# Exploring a nanobody interface with a THAP4-like beta-barrel

The target was a THAP4-like heme-binding beta-barrel domain-containing protein from Pterygota, possibly a single domain of it.

Target sequence: MSIPKELEGKVVSENEAVKPLSWLVGRWRSETGRGSFPTIPTFEFAEELEFFVLGQQPLLNYTAFSFKPGPDVPMHCEKGFLRIKPGTNSLSFMVAHNLGLTVLEEGEVHGNEINLESKNIGRMSFAKDPAVTKLTRQLKLNGDVLEQIVHMETTNTPLTEHLVTKYRKI

Starting nanobody (VHH) sequence: QLQLVESGGGLVQAGGSLRLSCTASGSNYYMGWFRQGPGKEREFVASISDSGDSTYYVDSVKGRFTISRDNAKNTLYLQMNSLKSEDTAVYYCAAAADLRFAQYDHWGKGTRVTVSS

A model of the two together, with the target as the first chain:
């Protein structure tokens, strides 16, 4: 994600308020993303995530881009903010998805593991069926590998694993 | 805009076979079949990847139904064997460019299958 040139010197490695999240700061790349769900075939994707600190607010900026090789493959994009309540392990993750969803996720960080679940899901009025009704997200760093697991519930399928992705820092 | 046109529905006796077709006006889509029986909600039947290499079926049709595609003709098929009365439904072709969050963007108008005993 690019930022205005005037702000490039204000990107910092961390600030005190986000110290419990310092292990997540950086750019992460996977070639091994896998998606599944009872109503779709399995699929694969590559993905880049970025978390960075800009200024002194108690949050990380977030972007993600997913793609398949080839010029015609659609790209999923997420943008948001991972906010921590200073002095606690409590998190709020506010994410917009280019598929027409906004999701407020809440949960906690413990060590190098984050567990979040959706509290509110906004859907554009022409969003596609079936509707997403719940998302959960786990991020865990083991050694140099960040793993993300997303579970999803829709109007016709109970909460089920949907996305599994392993990243390395780049 | 993608158009999907189903064909091949009809009346068939239990134990019989039927093949549905769905012609798409474009390529590079994940595709699937859904059905809606009398008084029931629309349910998933089968899906296939854009290349055709990966397929998935609802348990009630495994071993009896086969999904396939001919990408040169932009056509999706559903071979339905050993048909049962509970297979009676309007069958819908569906397509998506992106399977994240399991959303299907495009739907056909459906073709009716009636299985008589």
């Amino acid at each position: 994600m690019s930022i205005p040139k005037e702000l490039e010197g204000k990107v910092v490695s961390e600030n005190e308020a986000v110290k419990p999240l310092s292990w997540l700061v950086g750019r992460w790349r996977s070639e091994t993303g896998r998606g599944s769900f009872p109503t779709i075939p399995t699929f694969e994707f590559a993905e880049e995530l970025e978390f960075f600190v800009l200024g002194q607010q108690p949050l990380l900026n977030y972007t993600a881009f997913s793609f398949k090789p080839g010029p015609d493959v659609p790209m999923h994009c997420e943008k948001g903010f991972l906010r921590i309540k200073p002095g606690t392990n409590s998190l709020s993750f506010m994410v917009a998805h280019n598929l027409g969803l906004t999701v407020l996720e809440e949960g906690e960080v413990h060590g190098n593991e984050i567990n979040l679940e959706s509290k509110n899901i906004g859907r554009m009025s022409f969003a596609k069926d079936p509707a997403v009704t719940k998302l959960t997200r786990q991020l865990k760093l083991n050694g140099d590998v960040l793993e993300q697991i997303v579970h999803m519930e829709t109007t016709n399928t109970p909460l089920t694993e949907h996305l599994v992705t392993k990243y390395r820092k780049i | 805009q993608l158009q999907l046109v189903e064909s091949g529905g009809g009346l068939v006796q239990a134990g019989g076979s039927l093949r549905l077709s769905c012609t798409a006006s474009g390529s590079n889509y994940y595709m699937g079949w859904f059905r809606q029986g009398p008084g029931k909600e629309r349910e998933f039947v089968a899906s296939i990847s854009d290349s055709g290499d990966s397929t998935y079926y609802v348990d009630s049709v495994k071993g009896r139904f086969t999904i396939s595609r001919d990408n040169a003709k932009n056509t999706l098929y559903l071979q339905m064997n050993s048909l049962k009365s509970e297979d009676t439904a309007v069958y819908y072709c569906a397509a998506a460019a992106d399977l994240r969050f399991a959303q299907y963007d495009h739907w056909g108008k459906g073709t009716r299958v009636t299985v008589s005993s």

The site combined strands and loops of the target. The strands supplied hydrophobic residues such as Phe43, Phe45, Met152 and Leu163 alongside the polar Ser66, His76 and Glu78. The loops included Phe37 to Thr42 and Lys128 to Pro130.

All structures and binding effects described here were predicted by computation, and none was measured experimentally. Each variant was built on and compared with the best design so far, called the template.

## The rim of the site

The first variant carried Y30D in the binder's first complementarity-determining region (CDR1), where Tyr30 lay against target Pro41 and Phe43 and hydrogen-bonded to Lys68. Predicted binding was essentially unchanged, and the edit was not kept. Asp30 only grazed Lys68, while binder Tyr56 gained a hydrogen bond to target Thr42, which may have offset the losses.

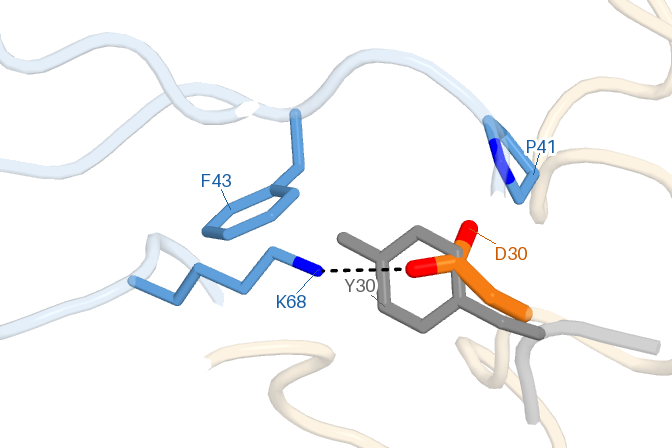
Y30D is shown with the old side chain in gray, the new one in orange, and target Pro41, Phe43 and Lys68 in blue. These views use one predicted model apiece and draw its polar contacts as dashes; the text counts only contacts that most of the models share.

Next, I48L in CDR2 was paired with Q103G in CDR3. Ile48 had scarcely reached target Pro41, and Gln103 had rested on target Lys128. The variant ranked about level with the template, which stayed in place. Both new residues made only marginal contact, but new backbone hydrogen bonds from binder Arg42 and Asp98, to target Asn156 and Lys128 respectively, may have compensated.

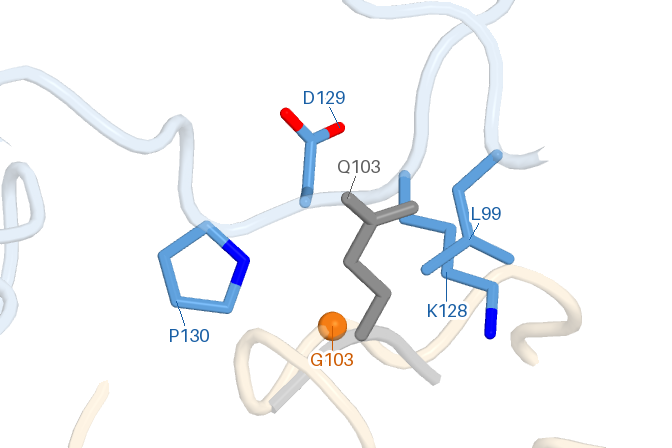
Q103G is shown beside target Lys128, Asp129 and Pro130.

## CDR3 and the barrel strands

A97K, R100H and F101Y were made together. Ala97 had brushed target Pro74. Arg100 had contacted target Phe45, His76 and Leu163, with a salt bridge to Glu47 and a hydrogen bond to Ser66. Phe101 had occupied a largely hydrophobic pocket including target Leu99, Leu135, Met152 and His162. Predicted binding improved, and all three edits entered the template.

Lys97 found no stable partner. His100 gave up the arginine's polar bonds but added target Phe43, while Tyr101 stayed in the pocket and hydrogen-bonded to target Glu78. Pairing a hydroxyl with that carboxylate plausibly helped, although no edit could be credited separately.

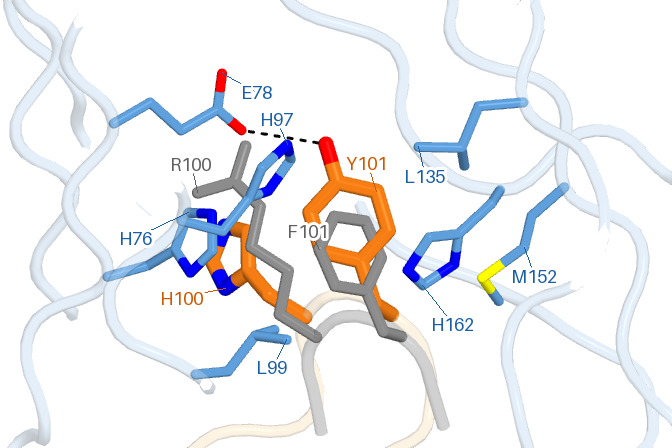
F101Y and R100H are shown with target residues including His76, Glu78 and His162.

Another variant combined Y30M, D98L and A102T. Tyr30 had touched target Pro41, Asp98 had grazed His76, and Ala102 had sat against Phe37. It ranked far lower and was dropped. No reliable binding pose emerged, so contacts could not explain the result.

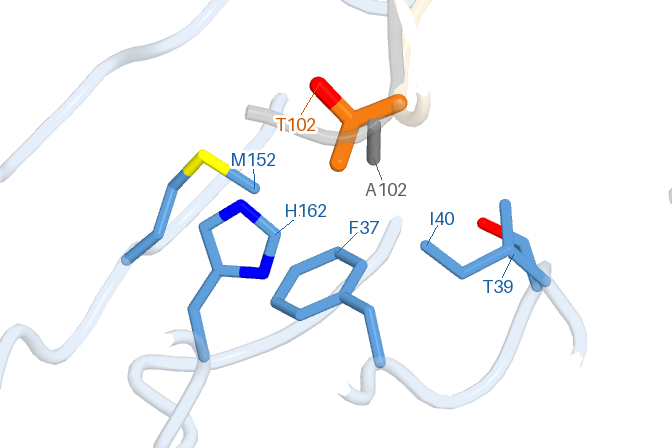
A102T is shown near target Phe37, Thr39 and Ile40.

H100K alone replaced the histidine lying among target Phe43, Phe45, His76 and Leu163. This edit was expected to reduce affinity and was set aside. Lys100 kept those neighbors and restored the bonds to target Glu47 and Ser66, while binder Ser47 lost a hydrogen bond to the target's Thr39 backbone. A compact ring may have suited these aromatic surroundings better than a flexible chain, even one forming a salt bridge.

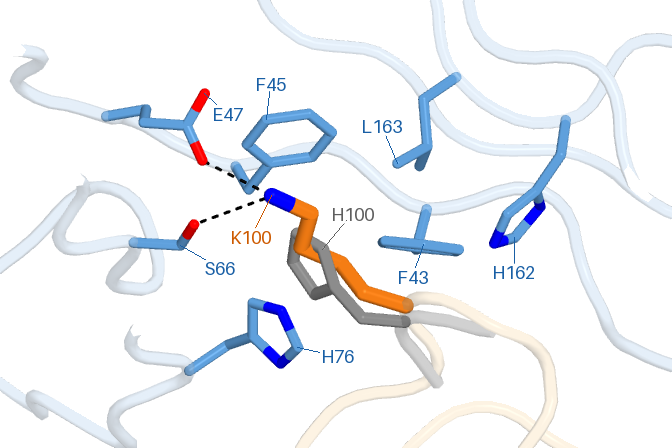
H100K is shown with target Phe43, Phe45, Glu47 and Ser66.

K97A, H100I and Y104W followed. Lys97 had lacked a steady contact, His100 had sat in its aromatic cluster, and Tyr104 had touched target Ile40 and hydrogen-bonded to the Thr39 backbone. Predicted binding was reduced, so the template stood. Ala97 made little contact, Ile100 missed target Phe45, and Trp104 lost the hydrogen bond and most of the packing. Either loss could have contributed.

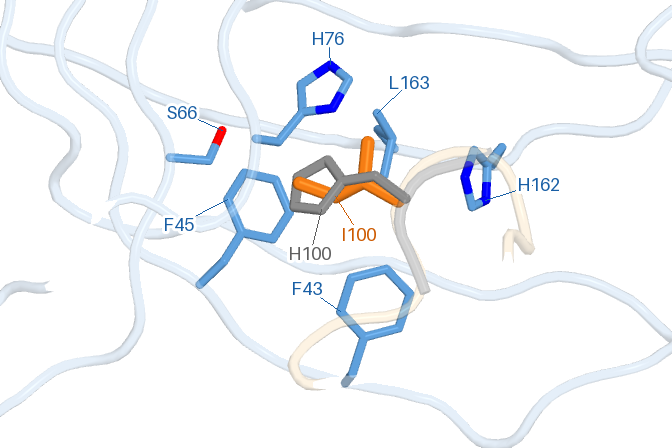
H100I is shown among target Phe43, Phe45, His76 and Leu163.

L99M, Y101V and A102Y changed the middle of CDR3. Binder Leu99 had contacted target Ile40, Pro41 and Phe43, Tyr101 had filled the pocket by Glu78, and Ala102 had met Phe37. A large reduction in affinity was expected, and the variant was discarded. It could not be placed on the target with confidence. Valine may have underfilled the pocket, or tyrosine crowded the alanine's space.

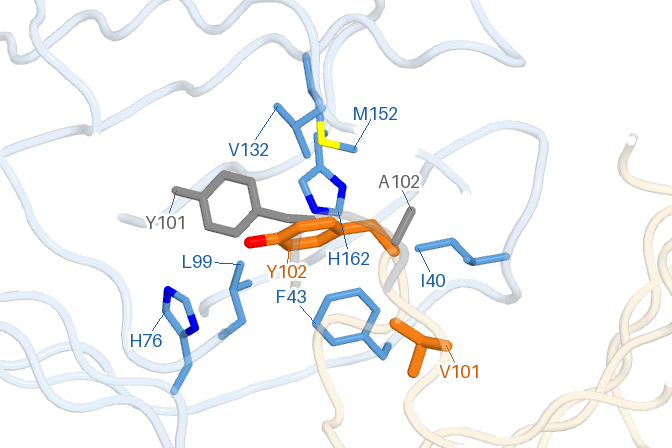
Y101V and A102Y are laid onto the earlier design's pose, near target Ile40, His76 and Met152.

H100W, Y101L and Y104T replaced three rings, which had contacted target Phe45, Glu78 and Thr39, respectively, among other residues. This variant ranked far below the template and was not kept. Its pose was uncertain, so a poor fit from enlarging one side chain and shrinking two remained a conjecture.

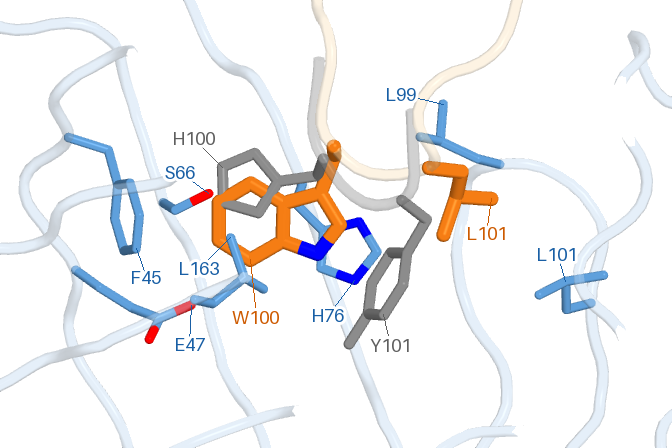
H100W and Y101L are shown with target Phe45, His76, Leu99 and Leu163.

H100F exchanged only the ring facing target Phe43, Phe45, His76 and Leu163. It ranked lower, and histidine stayed. Phe100 added contacts with target Ser66 and Met75, but binder Tyr56 lost a hydrogen bond to the target's Thr42 backbone, and binder Gln103 left target Leu99. Histidine's smaller size or polarity may therefore have mattered as well as its aromaticity.

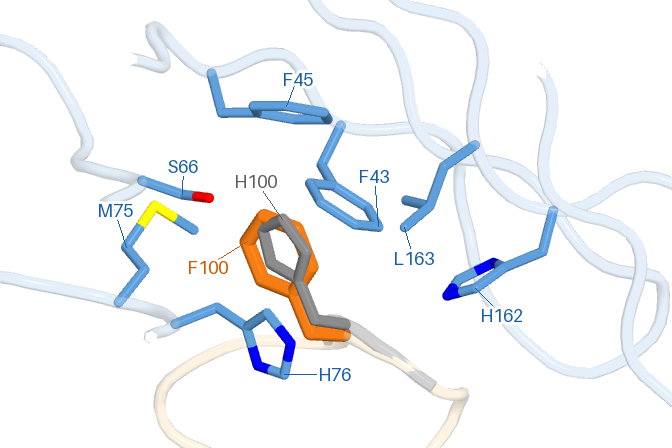
H100F is shown with target Phe43, Phe45, Ser66 and Met75.

D98M replaced a CDR3 aspartate that had hardly reached target His76. The edit was expected to enhance affinity and joined the template. Met98 lay across target Phe43, Ser66, Phe67, Lys68 and Met75, and the backbone of binder Lys97 gained a hydrogen bond to Lys68. The flexible, nonpolar chain probably covered a surface that the short, charged aspartate had left unused.

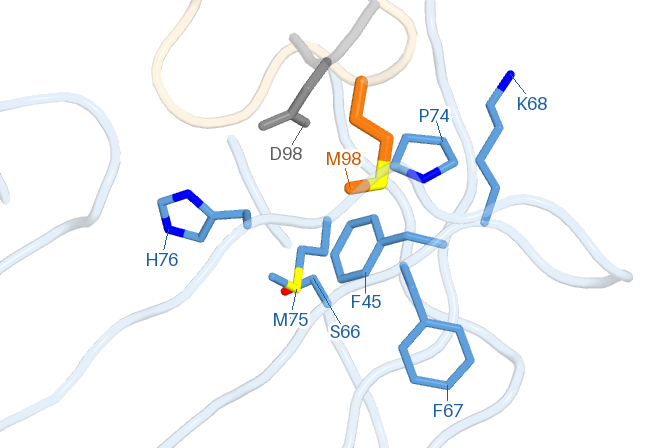
D98M is shown beside target Ser66, Phe67, Lys68 and Met75.

## The target loops and neighboring strands

S47N altered the start of CDR2, where Ser47 hydrogen-bonded to the backbone of target Thr39. Predicted binding was reduced, so serine was retained. Asn47 preserved the bond and added contacts with target Ile40 and Pro41, while binder Met98 lost target Phe43. The larger side chain may have nudged the interface, but the contacts gave no clear explanation.

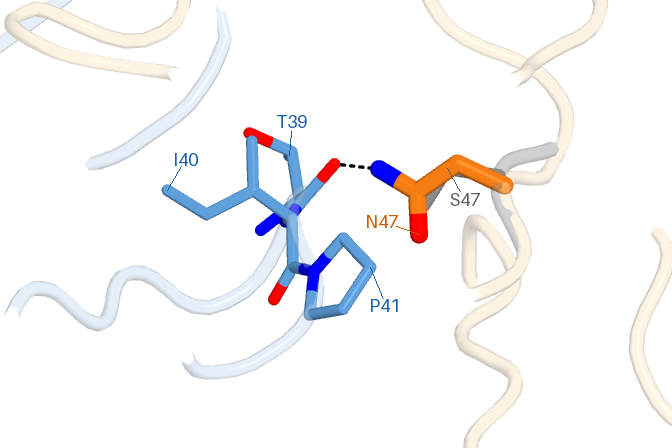
S47N is shown against target Thr39, Ile40 and Pro41.

M98I, L99F and Q103E came as a set. Met98 had covered the patch around target Phe67, binder Leu99 had touched Ile40 and Phe43, and Gln103 had met target Leu99 and Asp129. The set ranked much lower and was dropped, with no dependable pose. Crowding, or repulsion between Glu103 and target Asp129, was a possible cause.

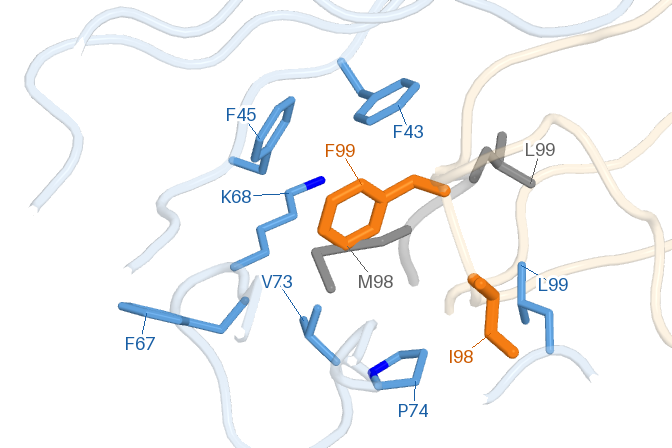
M98I and L99F are shown near target Phe43, Phe67 and Lys68.

K97T, H100F and Q103H were then combined. In this template, Lys97 contacted target Lys68 and Pro74 and formed a salt bridge with Asp72. His100 hydrogen-bonded to target Ser66, and Gln103 rested on target Leu99 and Asp129. The combination was expected to reduce affinity and was not adopted. His103 gained a hydrogen bond to Asp129, but Thr97 lacked the salt bridge and Phe100 the bond to Ser66. Given its earlier result alone, H100F was a likely contributor.

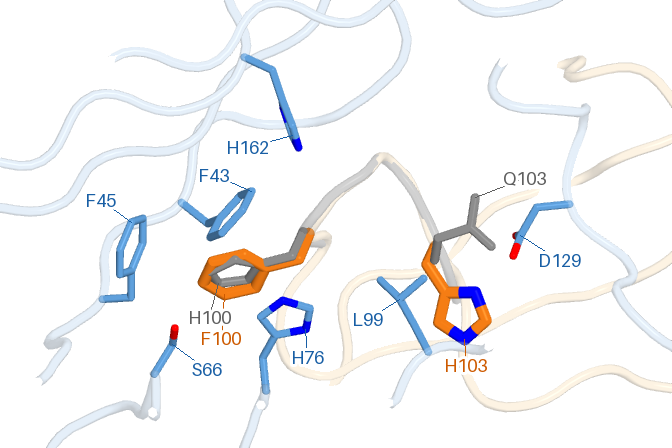
H100F and Q103H are shown with target Phe45, Ser66, Leu99 and Asp129.

Y56M replaced a tyrosine in the CDR2 region that lay along target Thr39, Ile40 and Pro41. Predicted binding was about unchanged, leaving the template as it was. Met56 contacted target Pro38 and Ile40, suggesting that this loop did not require an aromatic partner here.

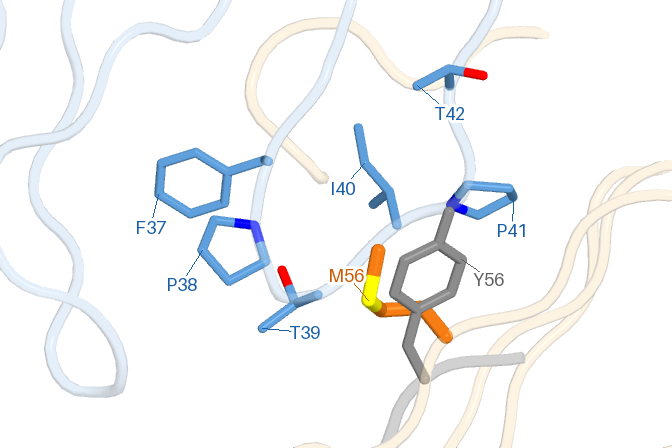
Y56M is shown along the target loop from Phe37 to Thr42.

Y104K and D105E altered the end of CDR3. The Tyr104 backbone had hydrogen-bonded to target Asp129, and Asp105 had skimmed target Leu99. Predicted binding was greatly reduced, and neither edit was kept. The binder shifted, placing Lys104 against target Lys128 and Glu105 against Thr39 and Pro130. Losing the ring and bringing two lysines together may both have been costly.

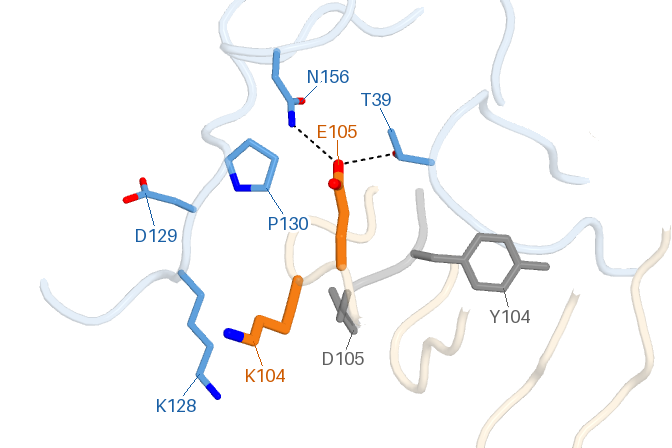
D105E and Y104K are shown near target Thr39, Lys128 and Pro130, with the old binder laid onto the new pose.

Y56N was paired with Q103H. Tyr56 had lain along target Thr39 to Pro41, and Gln103 against target Leu99 and Asp129. The pair ranked higher and became the template. Asn56 touched target Pro38 and hydrogen-bonded to the Ile40 backbone, while His103 kept the glutamine's neighbors and hydrogen-bonded to Asp129. A new polar anchor on each loop plausibly helped, though neither edit was tried alone.

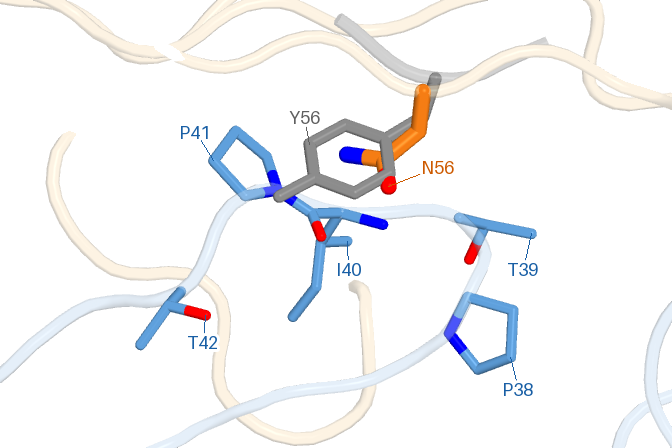
Y56N is shown with target Pro38, Thr39, Ile40 and Pro41.

## The whole interface

The best design carried Y56N, A97K, D98M, R100H, F101Y and Q103H. It ranked far higher than the starting nanobody, and its interface was predicted with confidence.

Final sequence: QLQLVESGGGLVQAGGSLRLSCTASGSNYYMGWFRQGPGKEREFVASISDSGDSTNYVDSVKGRFTISRDNAKNTLYLQMNSLKSEDTAVYYCAAAKMLHYAHYDHWGKGTRVTVSS

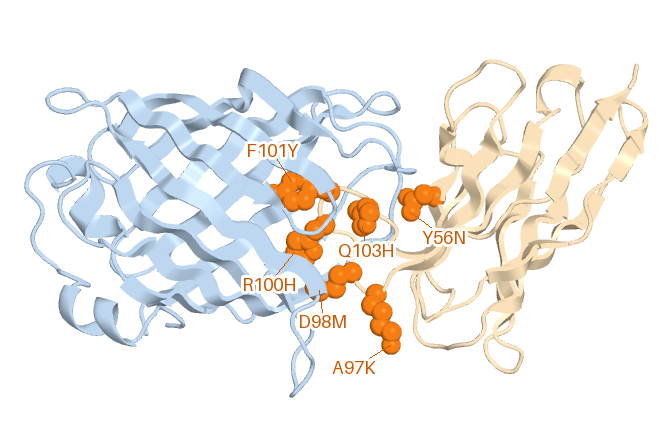
The final complex is shown with the target in pale blue, the binder in pale orange, and side chains that differ from the start as orange spheres.

The predictions favored an interface carried by CDR3. Against the strands, they preferred flexible, nonpolar methionine to aspartate at binder position 98, and compact, polar histidine to lysine or phenylalanine at 100. Both preferences came from single edits. Combined edits gave less direct support for a hydroxyl-bearing ring at 101 reaching target Glu78, flanked by the binder's hydrophobic Leu99 and small Ala102.

Along the target loops, the favored design used hydrogen-bonding side chains at binder positions 47, 56 and 103, and kept Tyr104. The changes to avoid were enlarging Ser47 to asparagine and making combined edits that removed Tyr101 or Tyr104 or replaced binder Leu99 or Ala102. Extra contacts or a new salt bridge did not by themselves ensure better predicted binding.